Nanobody variants against hypoxia-inducible factor-proline dioxygenase

The starting design is a nanobody (VHH) that finds no reliable position on its target, hypoxia-inducible factor-proline dioxygenase. Every structure and binding outcome here is a prediction from a modelled interface, not a measurement.

Target sequence: MVACYPGNGTGYVRHVDNPNGDGRCVTCIYYLNKDWDAKVSGGILRIFPEGKAQFADIEPKFDRLLFFWSDRRNPHEVQPAYATRYAITVWYFDADERAKAKEKYLTGEKGVRVELNKPNLVNKDV

Starting nanobody: ELQLVESGGGLVQAGGSLTVSCAASGRTDNIFIMGWSRQAPGKERELVAGIVFFGATIYADSVKGRFTISRDNAKNTLYLQMNSLKPEDTAMYYCAAIKLTSTGVILVDNMDYWGQGTQVTVSG

In silico complex, binder last:
């Protein structure tokens, strides 16, 4: 999914992509922003790996491909951006966890309903 | 410690084909991505192809449709089949890998382990 985020000084608060077992196991992000300078345009992806005191800052550079575990191991945020930022996000699913998540939904058991949003409507994953 | 050794490079005419191989040995557990990068004289190293432990593949636009990456897990060997070779494919080809820790982020442009490289020269 290609997402275009306007550079109006907004960011995205710290979150986890799959906090409740929706089946997503790996988050893959591919950045499309030529000549990005985070000192000027911001938009840094900050990841707070579970069990580590330090965070990792990732600039949304052109042709940059990254992967991280989608669950509670990798809370992350997007710092304010001051230029239009483009990214492709792909999620890879664990087949067993995804089947269990769908079974809960179909059987009416309590569970987390995950709505798939188009990247141009939701800024949460980058 | 994880060691990567490339082989199979050589001289080939434009339009030809060549397969390069990468044997992984030592601590081969927890490899997240294995891949191929290349560096031509006077140019920066570029990712050519990668394969993630669950089978997903990654290709540079310049090689899509011509190159195929594959892995034989039983032999701990990575292959790059290169077809329709062009003179601009001439480069030193490096096998590279990233190991996955339980947390953190994997940046494909920042590989942890590298082989010594194998030269591929495309003439014509």
């Amino acid at each position: 999914m290609v997402a275009c985020y306007p550079g109006n000084g907004t960011g995205y608060v710290r979150h986890v992509d799959n906090p409740n077992g929706d089946g997503r196991c790996v988050t893959c992000i591919y950045y499309l922003n030529k000549d990005w300078d985070a000192k000027v345009s911001g938009g840094i992806l900050r990841i707070f790996p579970e069990g580590k005191a330090q965070f990792a800052d990732i600039e949304p550079k052109f042709d940059r491909l990254l992967f991280f575990w989608s669950d509670r191991r990798n809370p992350h945020e997007v710092q304010p951006a001051y230029a239009t930022r483009y990214a492709i996000t792909v999620w890879y699913f664990d087949a067993d966890e995804r089947a269990k998540a769908k079974e809960k939904y179909l059987t009416g058991e309590k569970g987390v309903r995950v709505e798939l949003n188009k990247p141009n409507l939701v800024n949460k994953d980058v | 410690e994880l060691q990567l050794v490339e082989s199979g490079g050589g001289l080939v005419q434009a339009g030809g084909s060549l397969t390069v191989s990468c044997a992984a040995s030592g601590r081969t557990d927890n490899i997240f991505i294995m891949g191929w990068s290349r560096q031509a004289p006077g140019k920066e190293r570029e990712l050519v192809a990668g394969i993630v432990f669950f089978g997903a593949t990654i290709y540079a636009d310049s090689v899509k449709g011509r190159f195929t990456i594959s892995r034989d897990n039983a032999k701990n060997t990575l292959y790059l089949q290169m077809n329709s070779l062009k003179p601009e494919d001439t480069a030193m080809y490096y096998c590279a890998a990233i190991k996955l820790t339980s947390t953190g982020v994997i940046l494909v442009d920042n590989m942890d382990y590298w082989g010594q490289g194998t030269q591929v020269t495309v003439s014509g």

Residues are numbered sequentially along each chain, not by an antibody scheme. All mutations are in the binder, whose recognition loops are CDR1, CDR2 and CDR3. Each trial modifies the running best, initially the starting design, and is compared with it.

Trial 1. What does F53Y+A56G do in CDR2? It adds a hydroxyl to Phe53 and takes the methyl from Ala56. Without a reliable pose, neither has assignable contacts.

Result: The variant ranks worse. Its placement is also uncertain, so contacts offer no explanation.

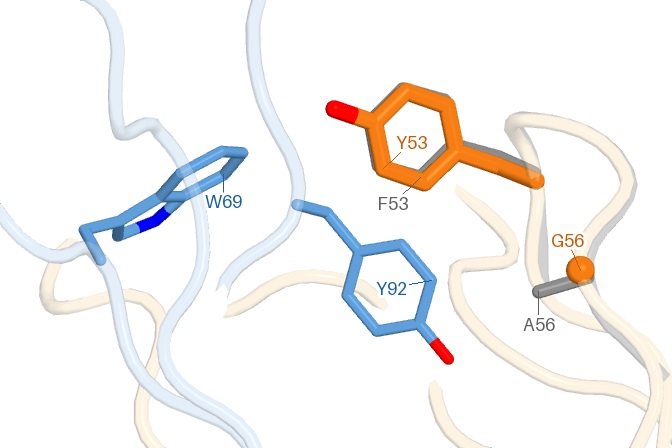
F53Y+A56G is shown with target Trp69 and Tyr92, with old side chains gray, new ones orange and target residues blue. Only one of the repeated predictions is pictured each time, with dashes for its possible hydrogen bonds; the description keeps to bonds found in a majority of the models.

Trial 2. How does L107W+D109W fare, putting large aromatic rings in place of a leucine and an acidic residue in CDR3?

Result: The pair is predicted to be harmful. The extra aromatic surface does not settle the binder on the target.

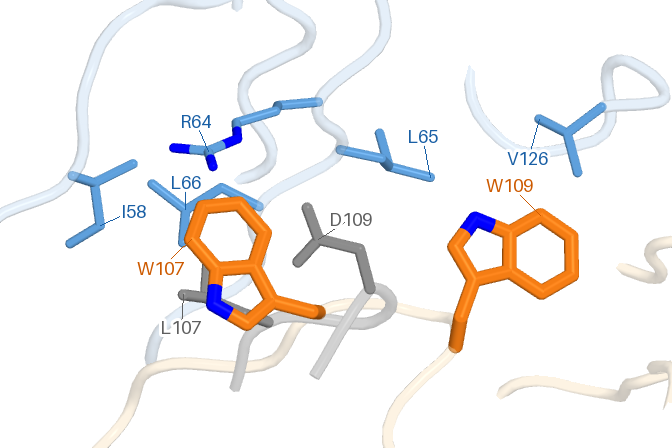
L107W+D109W appears with target Ile58, Arg64, Leu65, Leu66 and Val126.

Trial 3. What follows from F54V+T103W+L107Y, which removes a ring from CDR2 and adds two to CDR3?

Result: This combination ranks worse. No dependable pose emerges, and no single mutation can be blamed.

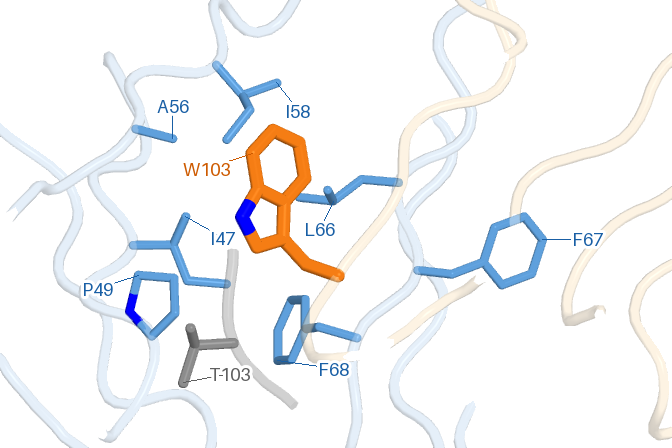
T103W is shown with target Ile47, Pro49, Ala56, Ile58, Leu66, Phe67 and Phe68, the old binder overlaid on the new pose.

Trial 4. What if F32Y+F54N makes two phenylalanine positions, in CDR1 and CDR2, more polar?

Result: The change is predicted to be damaging, and where the binder sits remains unclear.

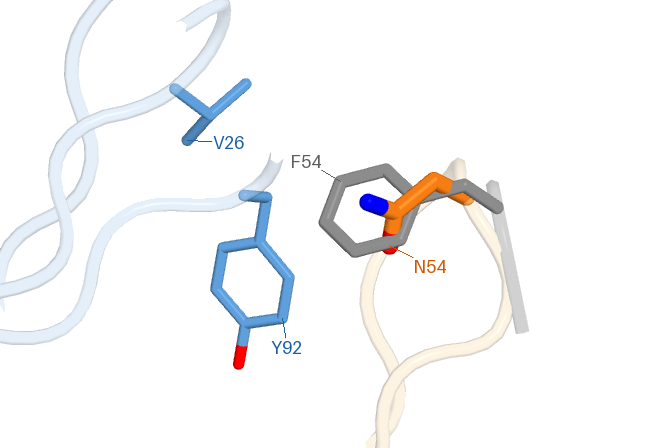
F54N appears with target Val26 and Tyr92.

Trial 5. How does I33E do, exchanging a hydrophobic CDR1 side chain for a negative charge?

Result: It ranks worse, with no trustworthy contacts to show why.

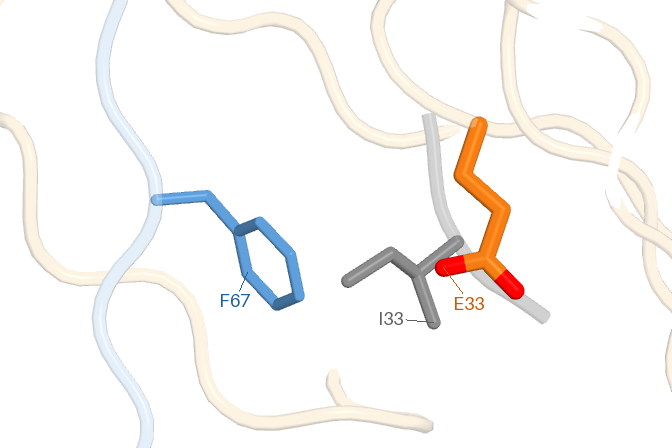
I33E is shown with target Phe67.

Trial 6. What comes of F54V+T103S, which shrinks one side chain in CDR2 and another in CDR3?

Result: The trimming is predicted to be harmful. The pose is still unresolved, and the starting design remains the running best.

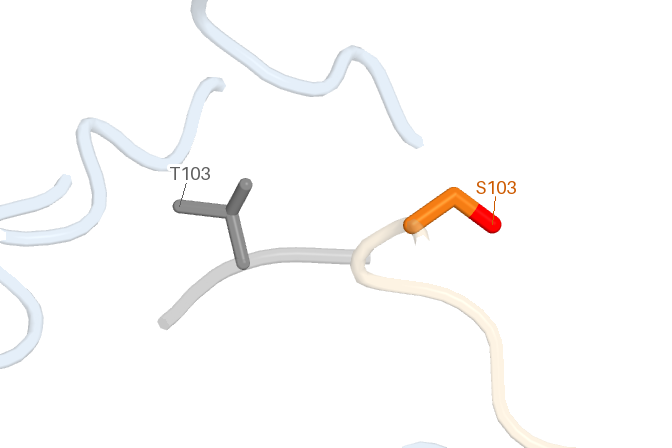
T103S is shown with the old binder overlaid on the new pose and no target residue near enough to draw.

Trial 7. What does L100Y do, replacing a CDR3 leucine with an aromatic ring?

Result: The variant ranks far better and becomes the running best. The binder now has a defined pose, with Tyr100 resting against target Trp69. Contact between the rings may help seat CDR3 in this sequence, though that does not show that the position requires a ring.

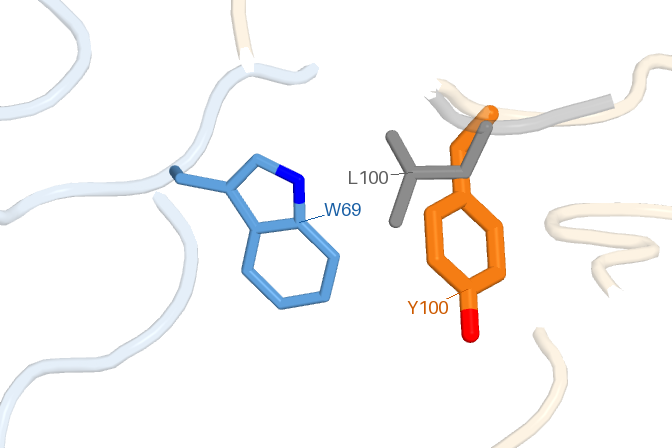
L100Y appears with target Trp69.

Trial 8. How does T28I fare in CDR1, where Thr28 has no consistent contact with the target?

Result: It is predicted to be harmless, ranking about the same, and is not carried forward. Ile28 finds no lasting partner either, which probably explains the indifference.

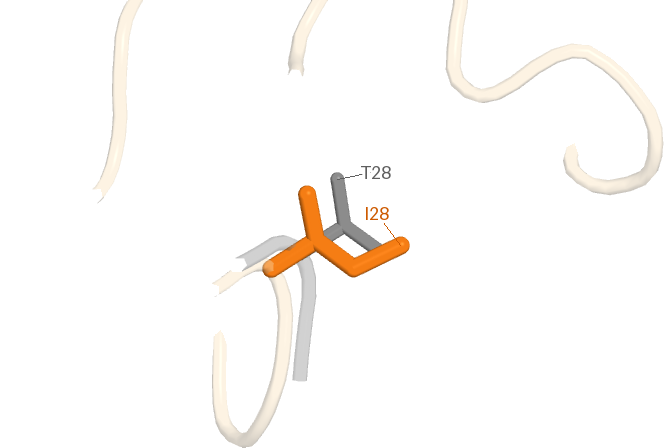
T28I is shown with no target residue near enough to draw.

Trial 9. What happens with V52L+Y100D+V105I? Val52 in CDR2 lies against target Phe67. In CDR3, Tyr100 meets target Trp69, and Val105 nestles among target Ile47, Ile58 and Leu66.

Result: The set ranks worse. Leu52 keeps the Phe67 contact, but Asp100 only grazes Trp69, and Ile105 retains just Ile47. Binder Ile58 loses its packing against target Leu65 and Phe67, and binder Thr101 loses a backbone hydrogen bond to Trp69. Aspartate is a plausible culprit, since a small charged group covers an indole ring poorly, but it is not tested alone.

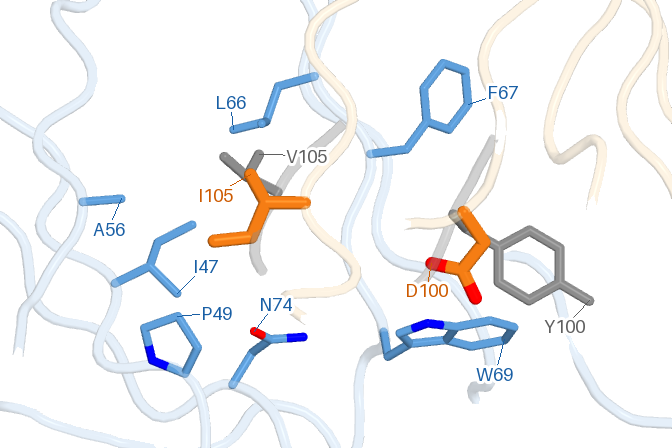
Y100D+V105I appears with target Ile47, Pro49, Ala56, Leu66, Phe67, Trp69 and Asn74.

Trial 10. What is the effect of I58H+G104H+V108Y? Binder Ile58 in CDR2 and Val108 in CDR3 both touch target Leu65 and Phe67, and Val108 pairs its backbone with that of Leu65. Gly104 makes a backbone hydrogen bond to target Asn74.

Result: The combination is predicted to be severely damaging, and the defined pose is lost. Bulkier, more polar side chains may keep the binder from lying close along the target strand, although their separate effects are unknown.

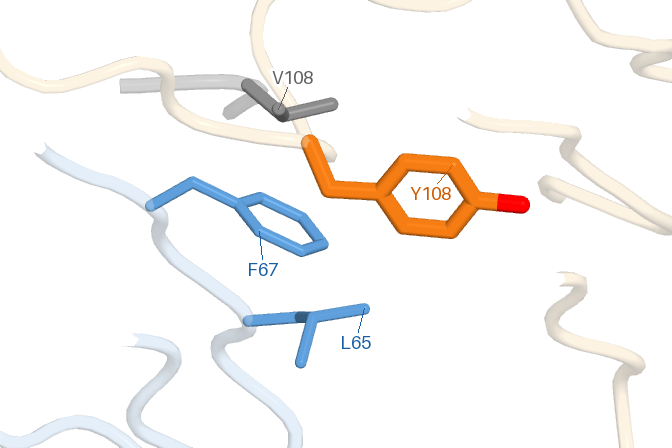
V108Y is shown with target Leu65 and Phe67.

Trial 11. What does F54N do alone? Phe54 in CDR2 sits against Val26 and Tyr92, both on target strands.

Result: It ranks far worse, and the binder can no longer be placed reliably. A small polar amide probably cannot replace the broad nonpolar face that phenylalanine offers this patch. Here the loss traces to one position.

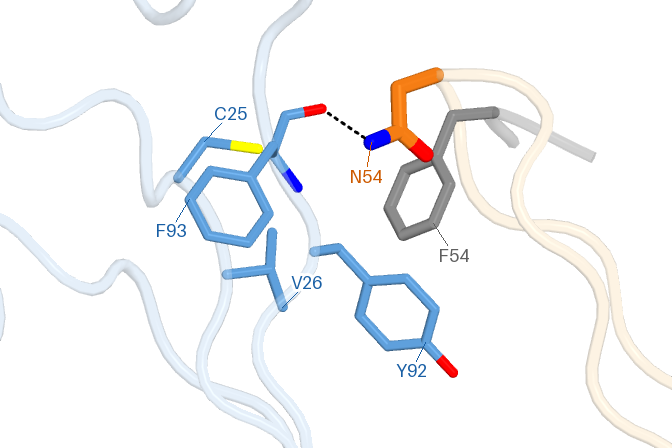
F54N appears with target Cys25, Val26, Tyr92 and Phe93.

Trial 12. How does F32M+I106F fare? Phe32 in CDR1 and Ile106 in CDR3 both lean on target Phe67, and Ile106 also forms a backbone-to-backbone hydrogen bond with it.

Result: The pair is predicted to be very harmful, leaving no dependable pose. Removing one ring beside Phe67 and adding another may spoil the fit, even though both new residues are hydrophobic.

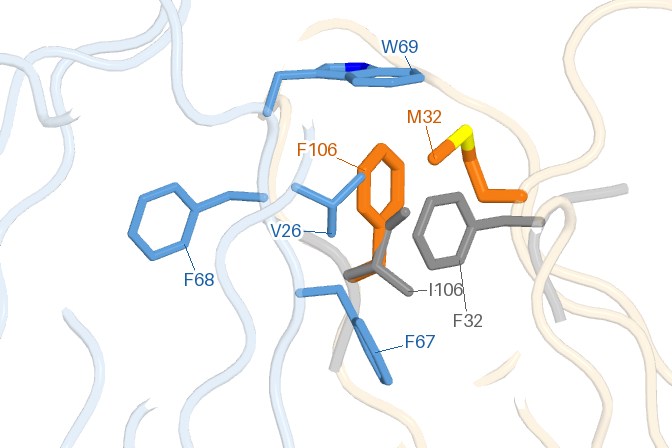
F32M+I106F is shown with target Val26, Phe67, Phe68 and Trp69.

Trial 13. What follows from V52L+S102D+D109E? Val52 contacts target Phe67. In CDR3, Ser102 brushes target Trp69 and Arg73, and Asp109 forms a salt bridge with target Arg64.

Result: The variant ranks better, and all three mutations enter the running best. Leu52, Asp102 and Glu109 keep their predecessors' contacts. Binder Ile33 stops packing against target Phe67, as does binder Ile58 against Leu65 and Phe67. The longer leucine and glutamate may reach their partners more comfortably, but the contacts do not clearly explain the gain.

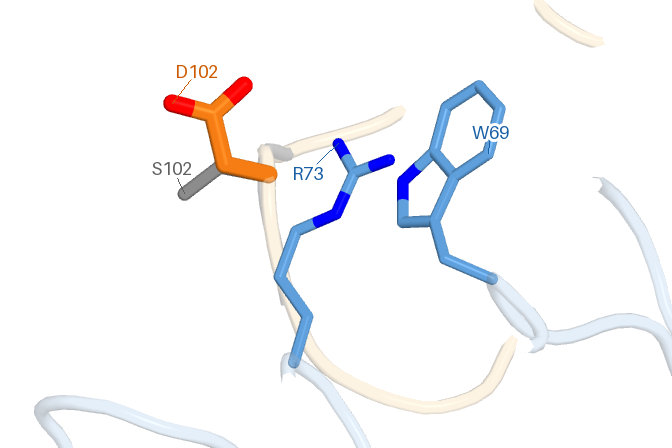
S102D appears with target Trp69 and Arg73.

Trial 14. What does I33L+F54N do? Ile33 now has no regular target partner, while Phe54 still covers target Val26 and Tyr92.

Result: The pair ranks far worse, and the pose becomes uncertain. This resembles F54N alone in trial 11, so losing the ring is the likelier cause.

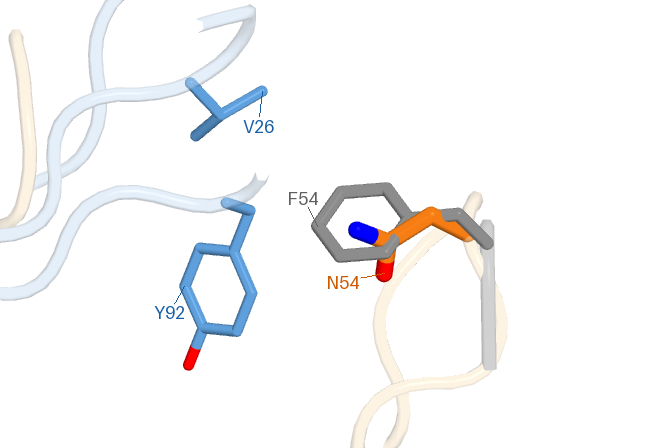
F54N is shown with target Val26 and Tyr92, the variant overlaid on the earlier design's pose.

Trial 15. How does L52I+I58V+G104L compare? Leu52 rests on target Phe67, binder Ile58 just reaches target Leu65, and Gly104 has its backbone hydrogen bond to target Asn74.

Result: The set is predicted to be strongly damaging, although a pose survives. Ile52 touches target Phe67 and Tyr92, Val58 skims Leu65 and Tyr92, and Leu104 keeps the hydrogen bond while meeting target Trp69. Binder Asp102 gains a backbone hydrogen bond to target Arg73, but Thr103 loses its packing against Arg73, and Val105 against target Leu66. Replacing flexible glycine may distort CDR3, though the contacts leave the size of the drop unexplained.

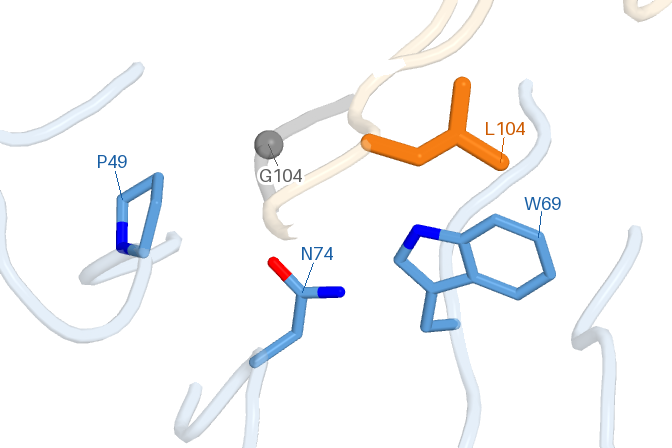
G104L appears with target Pro49, Trp69 and Asn74.

Trial 16. What comes of F54I+D102P+V105F? Phe54 lies on target Val26 and Tyr92, Asp102 lightly touches target Trp69 and Arg73, and Val105 contacts target Ile47, Ile58 and Leu66.

Result: This variant ranks far worse. Ile54 keeps Tyr92 but trades Val26 for target Cys25, and Pro102 only grazes target Lys52. Phe105 adds target Ala56 to the valine's partners, and binder Phe32 gains Trp69. These additions may be outweighed by the missing ring at 54, a backbone constrained by proline, or crowding at 105.

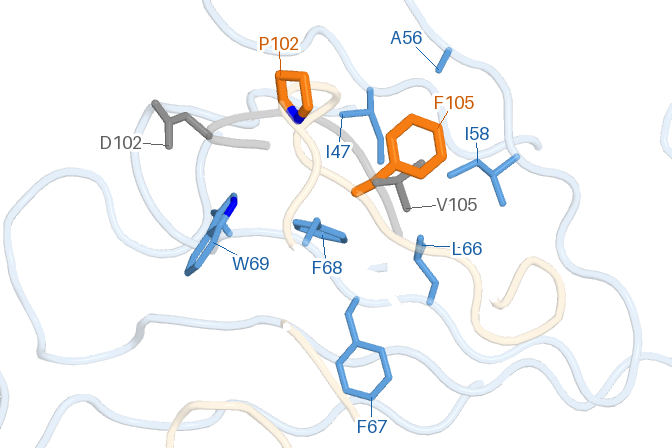
D102P+V105F is shown with target Ile47, Ala56, Ile58, Leu66, Phe67, Phe68 and Trp69.

Trial 17. What is the effect of F54Y+T101V+V108M? Phe54 contacts target Val26 and Tyr92, and Thr101 makes a backbone hydrogen bond to target Trp69. Val108 touches target Leu65 and Phe67 and pairs with the Leu65 backbone.

Result: The mutations are predicted to be very harmful together, and no reliable pose remains. The added hydroxyl may not suit the nonpolar patch, or methionine may support the strand pairing less well than beta-branched valine. The trial cannot separate these from the effect of T101V.

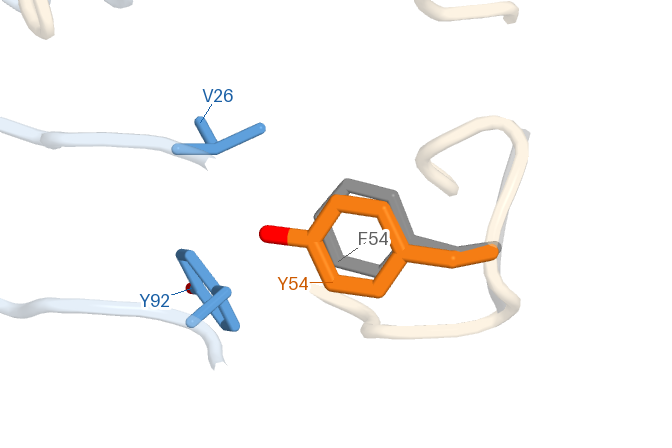
F54Y appears with target Val26 and Tyr92, the variant overlaid on the earlier design's pose.

Trial 18. What does Y100L+V105I do? Tyr100 lies against target Trp69, and Val105 against target Ile47, Ile58 and Leu66.

Result: The pair is predicted to be advantageous and joins the running best. Leu100 still meets Trp69, while Ile105 keeps only Ile47. Binder Asp102 now packs against target Lys52 and forms a salt bridge with it. The backbone hydrogen bond to target Asn74 passes from Gly104 to Thr103, which leaves target Arg73, and Thr101 loses its bond to Trp69. A shift in CDR3 that pairs the charges may explain the gain, but neither mutation is isolated. Leucine, the starting residue at 100, apparently serves here, so the benefit of tyrosine probably depends on the surrounding sequence.

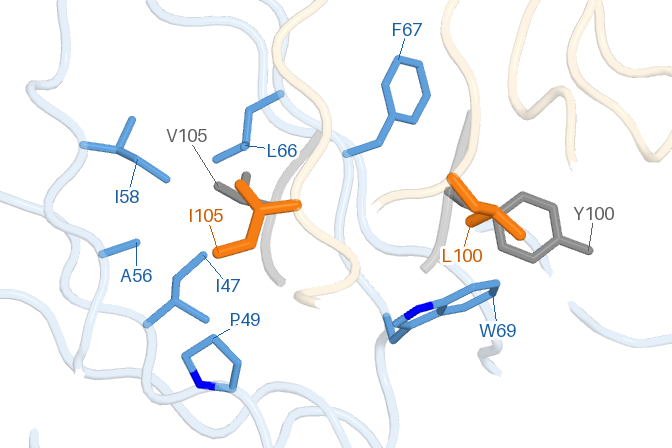
Y100L+V105I is shown with target Ile47, Pro49, Ala56, Ile58, Leu66, Phe67 and Trp69.

The best design overall comes from trial 18 and differs from the start by V52L+S102D+V105I+D109E. It ranks far better than the start, and its interface is predicted with moderate confidence.

Final nanobody: ELQLVESGGGLVQAGGSLTVSCAASGRTDNIFIMGWSRQAPGKERELVAGILFFGATIYADSVKGRFTISRDNAKNTLYLQMNSLKPEDTAMYYCAAIKLTDTGIILVENMDYWGQGTQVTVSG

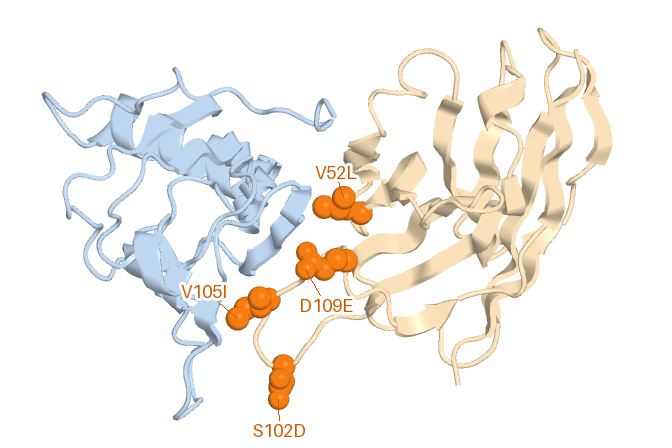
The whole final complex shows the target in pale blue, the binder in pale orange, and side chains that differ from the start as orange spheres.

The predictions favor a binder whose CDR3 runs along the target strand from Arg64 to Trp69. Binder Ile106 and Val108, both hydrophobic and beta-branched, pair their backbones with target Phe67 and Leu65 respectively. Binder Leu107 lies on target Arg64 and Leu66, while Phe32 and Leu52 close around Phe67. The clearest side-chain preference is for phenylalanine at binder position 54, against target Val26 and Tyr92, with binder Ala56 also touching Tyr92.

Around this core, they favor leucine or tyrosine at 100, depending on context, to cover target Trp69, and valine or isoleucine at 105 against target Ile47. Acidic residues at 102 and 109 complement target Lys52 and Arg64, though neither is tested alone, and binder Thr103 meets the target's loops at Pro49 and Asn74.

The predictions argue most directly against a small polar residue at 54, and every variant that replaces Phe54 ranks lower. On the weaker evidence of combined mutations, they also discourage aspartate at 100, proline at 102, replacing Gly104, and bulkier side chains at 105, 106 and 108.